# Substitutions in a minibinder against ribonuclease VapC

The target is the bacterial ribonuclease VapC.

Target sequence: MPLFDTDVLIDILRGKAGAKEAVLKYSGMENLISVITYGEILFGMREHEDEKTLMFLNAFKTVGVEKETAEIALDIKRRSKGHSLELYDCLIAAIAIKRNIPLITRNKKHYPDKRVRVITPEY

Starting binder: EKSIFEKVSERFDDSDAEIFALNVYLNLKAGRSLEEIVKVARPSNVSEEEFEKKYRKIAEYIKELLQ

A model of the two together, with the target as the first chain:
């Protein structure tokens, strides 16, 4: 049951070669995205892309951010002194930690906390 | 050997068919029926009749390929 990061989904929508195959390779019985990823993709889509983009997003189960998730994100930020981590990355990492699932991303350096099981697909 | 996405793009003249095939593949792997897959894939702003007419055949083809 993996959590897919925003960058991987964008690569698929942009038609980057091998991105769809990478999602299939790391897919499980449930394939998750955060509501943060969902929102980032919605805010980046053009109006004529609505049908395709929403159909694509419906392939994944969207998971929310709870109060505890935000508290874990703060802990990640504090444990990562010397890194300039963005709130959204800390929240995505916190979801992966809370659910004890791998995070599939090509932005490995955004996730320095070793409690996050990062898998970096190649394509 | 042709990927599932290449086979779909050759069979159906629709630029969105590969994205839909990914949706179908993931949901068939999860043990969902074709009826559920097409229903869940449909954006709320697209009519059920229009979506079914366009995408049911693609879903059936993907299922055949995966057998």
């Amino acid at each position: 049951m993996p959590l897919f990061d925003t960058d991987v989904l964008i690569d698929i929508l942009r038609g980057k070669a091998g991105a769809k195959e990478a999602v299939l390779k790391y897919s499980g019985m449930e394939n998750l995205i955060s509501v943060i990823t969902y929102g980032e993709i919605l805010f980046g889509m053009r109006e004529h892309e609505d049908e395709k983009t929403l159909m694509f997003l419906n392939a994944f189960k969207t998971v929310g951010v709870e109060k505890e998730t935000a508290e874990i994100a703060l802990d990640i930020k504090r444990r990562s002194k010397g890194h300039s981590l963005e709130l959204y990355d800390c929240l995505i990492a916190a979801i992966a930690i809370k659910r004890n699932i791998p995070l599939i991303t090509r932005n490995k350096k955004h996730y320095p906390d070793k409690r996050v099981r990062v898998i970096t697909p190649e394509y | 050997e042709k990927s599932i996405f290449e086979k779909v793009s050759e069979r159906f003249d629709d630029s969105d068919a590969e994205i839909f095939a990914l949706n179908v593949y993931l949901n068939l792997k999860a043990g969902r029926s074709l009826e559920e897959i097409v229903k869940v894939a449909r954006p709320s702003n697209v009519s059920e009749e229009e979506f079914e007419k366009k995408y049911r055949k693609i879903a059936e083809y993907i299922k055949e390929l995966l057998q």

All structures and binding changes described here were computed by a prediction model, not measured.

## 1. F5I and F51I

Binder F5 lay against target K20, E21 and L24, and binder F51 against target M55. With isoleucine at both positions, the predicted binding outlook was strongly negative. The complex could not be placed reliably, leaving the cause unresolved.

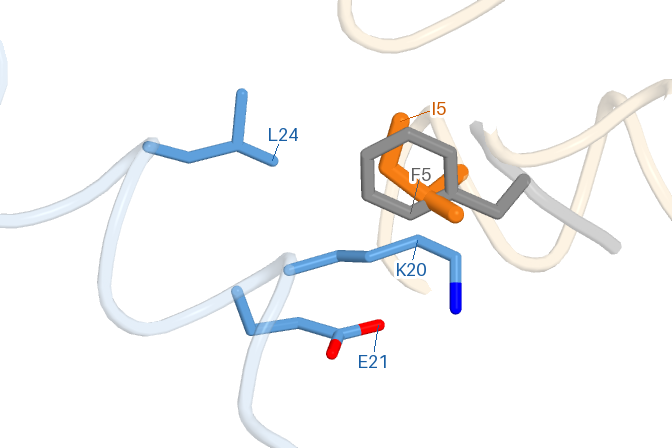
F5I beside target K20, E21 and L24, with the old side chain gray, the new one orange and target residues blue. In every panel, a dashed line is a polar contact in that particular model; a bond that most other predictions lack is treated as absent in the text.

## 2. I19F

Binder I19, in helix 2, contacted target K52, M55 and F56. For I19F, predicted binding held about steady. The ring reached target I12 and L13 but gave up M55, apparently an even trade. I19 stayed.

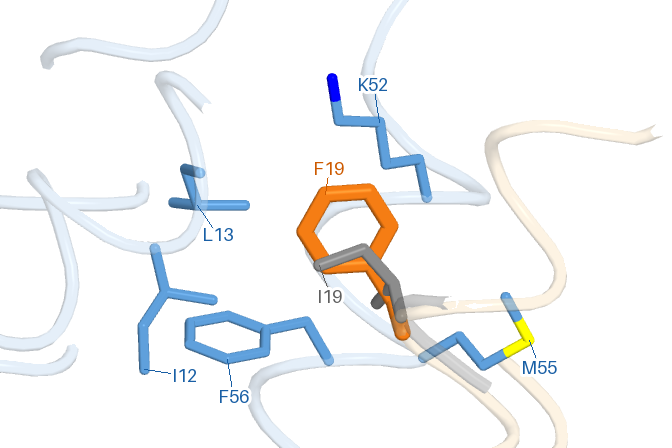
I19F among target I12, L13, K52, M55 and F56.

## 3. A41I

Binder A41, in helix 3, hydrogen-bonded through its backbone to target N58. A41I was predicted to be a poorer binder than the working design. The bond survived, but binder L26, P43 and F51 each lost a contact, suggesting that the branched side chain disturbed the surrounding fit.

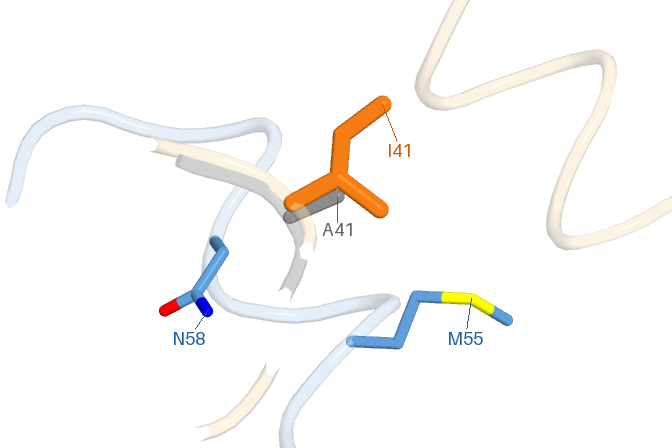
A41I near target M55 and N58.

## 4. K29F

Binder K29 hydrogen-bonded to target S27, including its backbone. Bearing K29F, the binder was expected to bind less strongly. Phenylalanine only grazed the target's S27–M29 loop and cannot donate side-chain hydrogen bonds, which probably explains the loss.

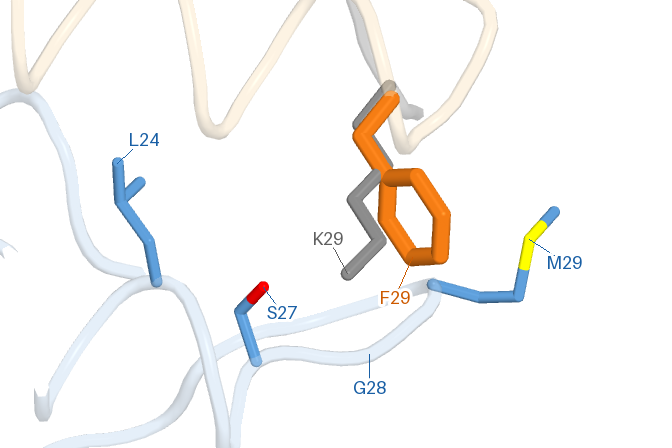
K29F beside target S27, G28 and M29.

## 5. L26W and K29Y

Binder L26 rested on target V23, L24 and F60, while binder K29 held target S27. Relative to the working design, L26W with K29Y was predicted to bind far worse. No dependable arrangement emerged, so crowding by the two rings was only a possibility.

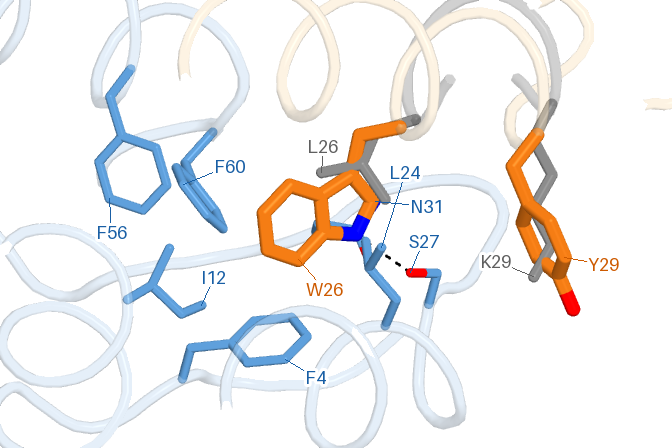
L26W and K29Y near target L24, S27, N31 and F60.

## 6. F5M and N45F

Binder F5 covered target K20, E21 and L24; the binder's loop residue N45 just brushed target D50 and L54. The double substitution hurt predicted binding badly. M5 lost target E21, while F45 settled against target D50, E51 and L54. Losing the first ring or putting another beside carboxylates could each have been costly.

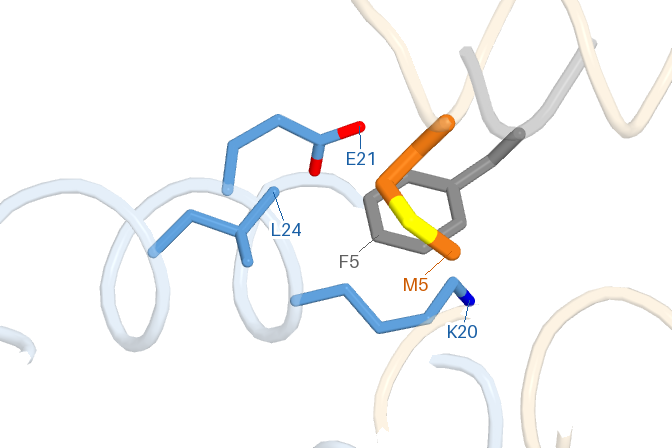
F5M against target K20, E21 and L24.

## 7. I19G

Binder I19 sat among target K52, M55 and F56. The computed outlook for I19G was strongly negative. Only a faint contact with target F56 remained, and binder F5, D16 and E18 lost contacts too. Glycine probably left a hydrophobic gap and may have loosened the helix.

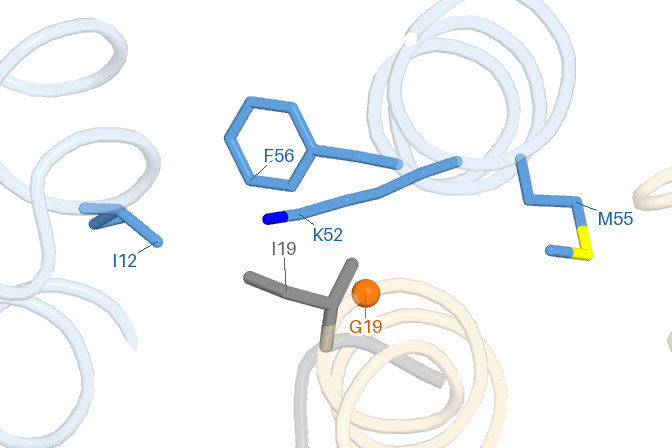
I19G near target I12, K52, M55 and F56.

## 8. L22I and N23L

Binder L22 touched target I12, L24 and F56; binder N23 touched target A59 and hydrogen-bonded to the backbone of target M55. For L22I with N23L, predicted binding was higher, and this became the working design. I22 met target K20 and F56, L23 lay across target M55, N58 and A59, and binder L26 shifted toward target N31. Nonpolar packing may have outweighed the lost hydrogen bond, though neither substitution was tested alone.

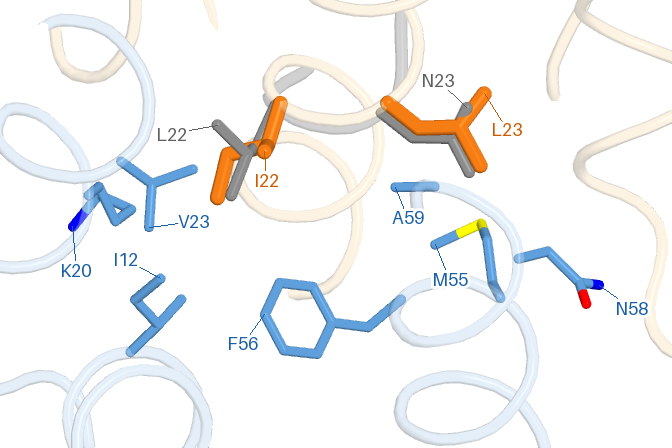
L22I and N23L with target K20, M55, F56, N58 and A59.

## 9. I22V and Y55I

Binder I22 contacted target K20 and F56, and binder Y55, in helix 4, leaned on target M55. I22V with Y55I was modelled as a much poorer binder. V22 kept both partners and added target L24, but I55 made no lasting contact, and binder I19 lost target M55. Reduced cover over that methionine was a plausible cause.

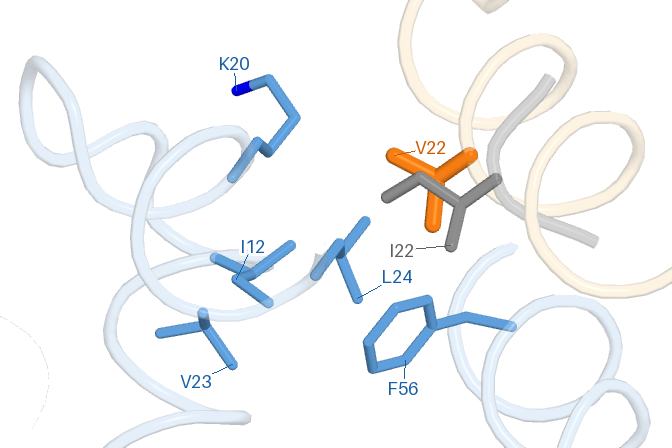
I22V among target I12, K20, V23, L24 and F56.

## 10. L23Y and F51M

Binder L23 spanned target M55, N58 and A59, and binder F51 also touched that methionine. Bearing L23Y and F51M, the binder was predicted to bind much less strongly. Y23 retained the same partners, whereas M51 had no consistent hold on the target. Either tyrosine's bulk or the missing ring at 51 could have been responsible.

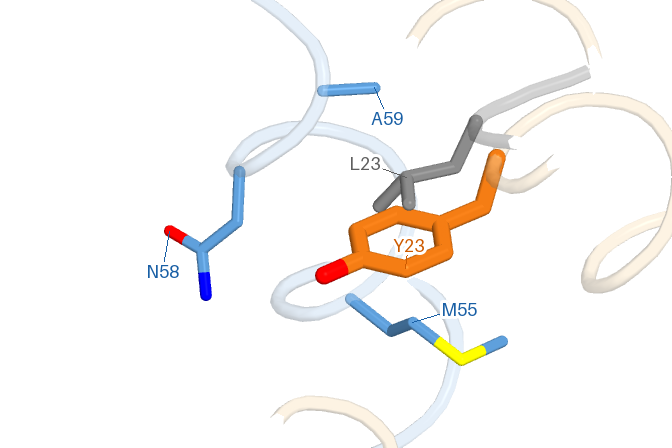
L23Y beside target M55, N58 and A59.

## 11. A41I and P43A

Binder A41 offered its backbone to target N58, and the binder's loop residue P43 nestled against target E51, L54 and M55. Relative to the working design, A41I with P43A was expected to bind far worse. I41 lost touch with the target, and A43 merely skimmed target N58. Removing proline's rigidity and packing may have compounded the penalty seen for A41I in round 3.

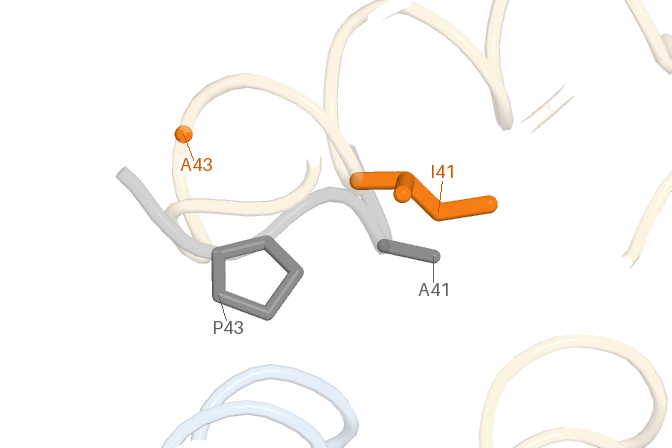
P43A and A41I, with the old binder laid onto the new pose and no target residue close enough to draw.

## 12. L26Q

Binder L26 now lay against target N31. L26Q hurt predicted binding severely. The model found no trustworthy pose, but a polar amide may be ill suited to a site bordered by target V23, L24 and F60.

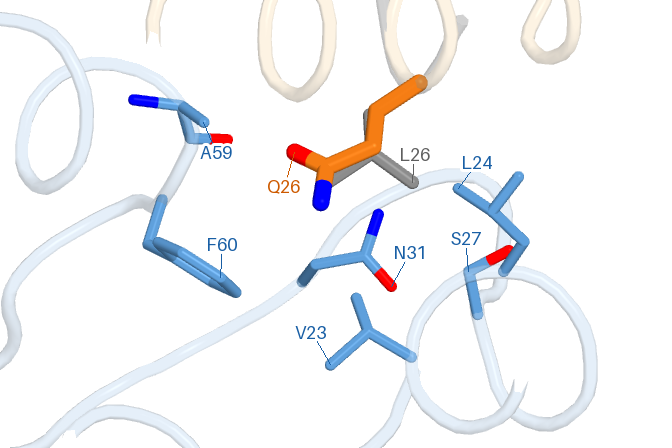
L26Q laid onto the earlier design's pose, near target V23, L24, N31 and F60.

## 13. F20L

Binder F20 contacted target M55. The predicted outlook for F20L was positive, and it joined the working design. Leucine kept that contact, although binder F51 lost its own. Binder R42 gained a backbone hydrogen bond to target N58, and binder Y55 a hydrogen bond to target E51. The smaller side chain perhaps let these neighbors settle more favorably.

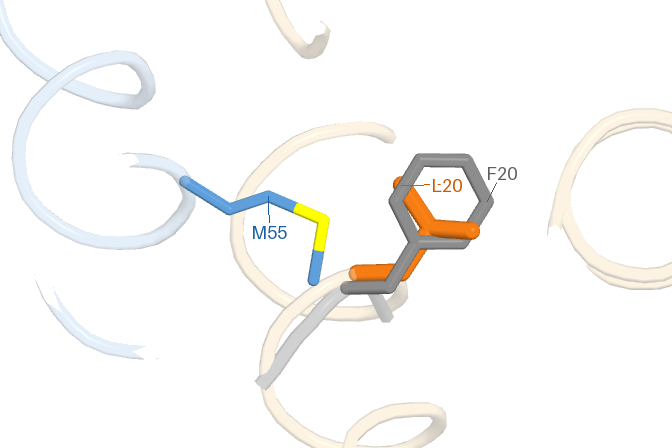
F20L against target M55.

## 14. I19L and A41G

Binder I19 touched target K52, M55 and F56, while binder A41 now sat at the fringe of target M55 and N58. For I19L with A41G, computed binding was higher, and both were carried forward. L19 exchanged target M55 for L13, G41 restored the backbone bond to target N58, and binder I22 reached target I12. Closer hydrophobic packing and an unhindered backbone may both have contributed.

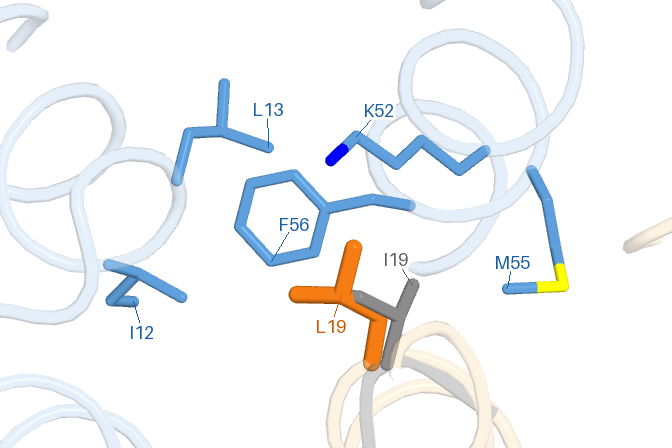
I19L among target I12, L13, K52, M55 and F56.

## 15. L19F and G41A

Binder L19 contacted target L13, K52 and F56, and binder G41 bonded to target N58. L19F with G41A was predicted to be a poorer binder. The bond persisted and F19 added target I12, but binder I22 lost that same residue and binder F51 lost target M55. The added bulk may have displaced neighbors, though the two substitutions could not be separated.

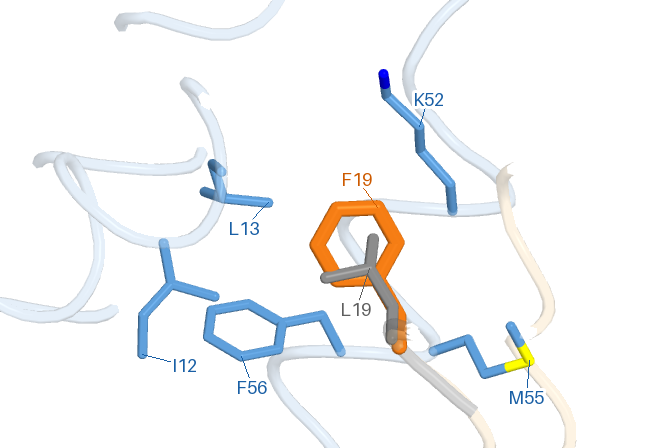
L19F among target I12, L13, K52, M55 and F56.

## 16. F5E and Y25N

Binder F5 and Y25 shared target L24, with F5 also covering target K20 and E21. Bearing F5E and Y25N, the binder was expected to bind far less strongly. Its placement was too uncertain to interpret, but exposing that leucine and bringing a negative charge near target E21 could both be unfavorable.

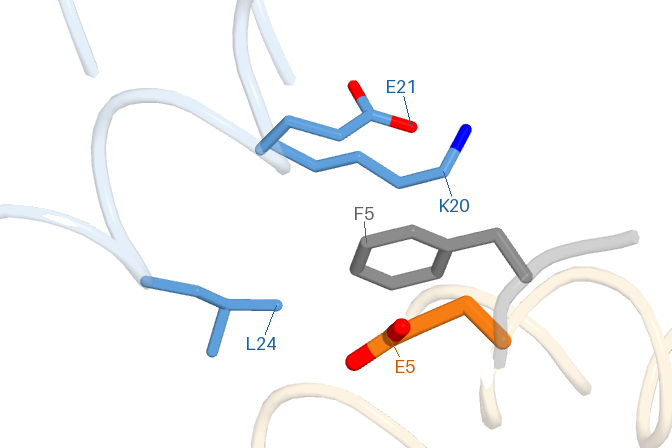
F5E beside target K20, E21 and L24.

## 17. A30V and P43D

Binder A30 lightly touched target M29, and binder P43 rested on target E51, L54 and M55. Relative to the working design, A30V with P43D was predicted to bind far worse. No reliable complex was obtained. Aspartate might repel target E51 while sacrificing proline's packing, but valine's share remained unknown.

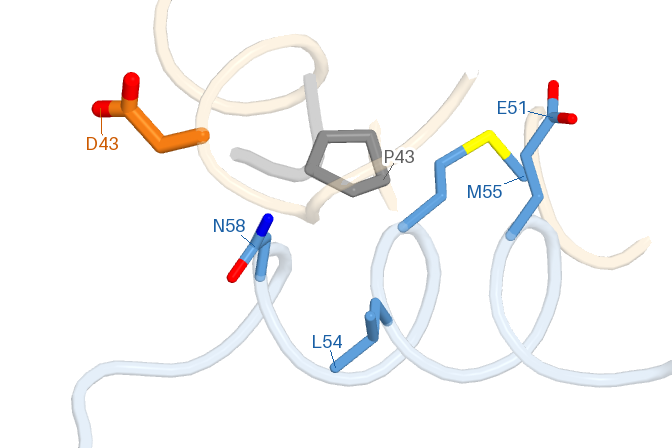
P43D laid onto the earlier design's pose, near target E51, L54, M55 and N58.

## What this target wants

The best design came from round 14. It carried I19L, F20L, L22I, N23L and A41G, and its predicted binding was far better than the starting binder's, with a confidently modelled interface.

Final binder: EKSIFEKVSERFDDSDAELLAILVYLNLKAGRSLEEIVKVGRPSNVSEEEFEKKYRKIAEYIKELLQ

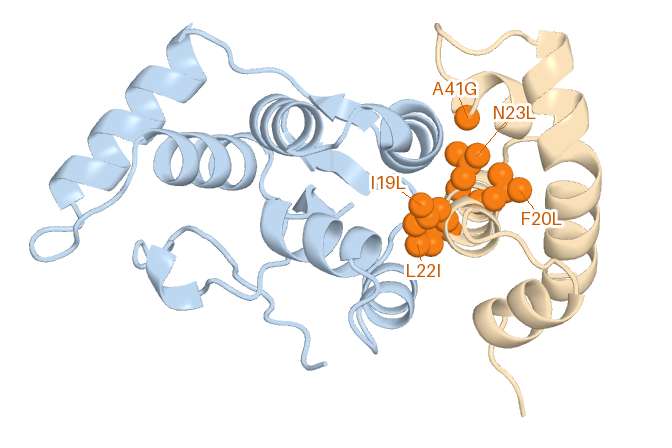
The final complex, with the target pale blue, the binder pale orange and side chains changed from the start as orange spheres.

The predictions favor a hydrophobic face on binder helix 2, built from medium-sized aliphatic residues. Binder L19 and I22 cover target I12, L13 and F56, while binder L20 meets target M55, L23 meets target A59, and L26 meets target N31 and F60. They also favor keeping the binder's aromatics: F5 and Y25 over target L24, and F51 and Y55 over target M55. Those four were only changed in paired substitutions, so their individual importance is less certain.

Polar contacts border this core in the model. Binder K29 hydrogen-bonds to target S27, binder E18 and K54 form salt bridges with target K20 and E51 respectively, and the backbones of binder V40 and G41 bond to target N58. Here the predictions favor a hydrogen-bond donor at 29, a very small residue at 41 and proline at 43.

They disfavor glycine at binder position 19, glutamine at 26, phenylalanine at 29 and isoleucine at 41, and more tentatively acids at 5 or 43, beside the target's glutamates. Larger side chains brought no predicted gain, even when they reached additional target residues.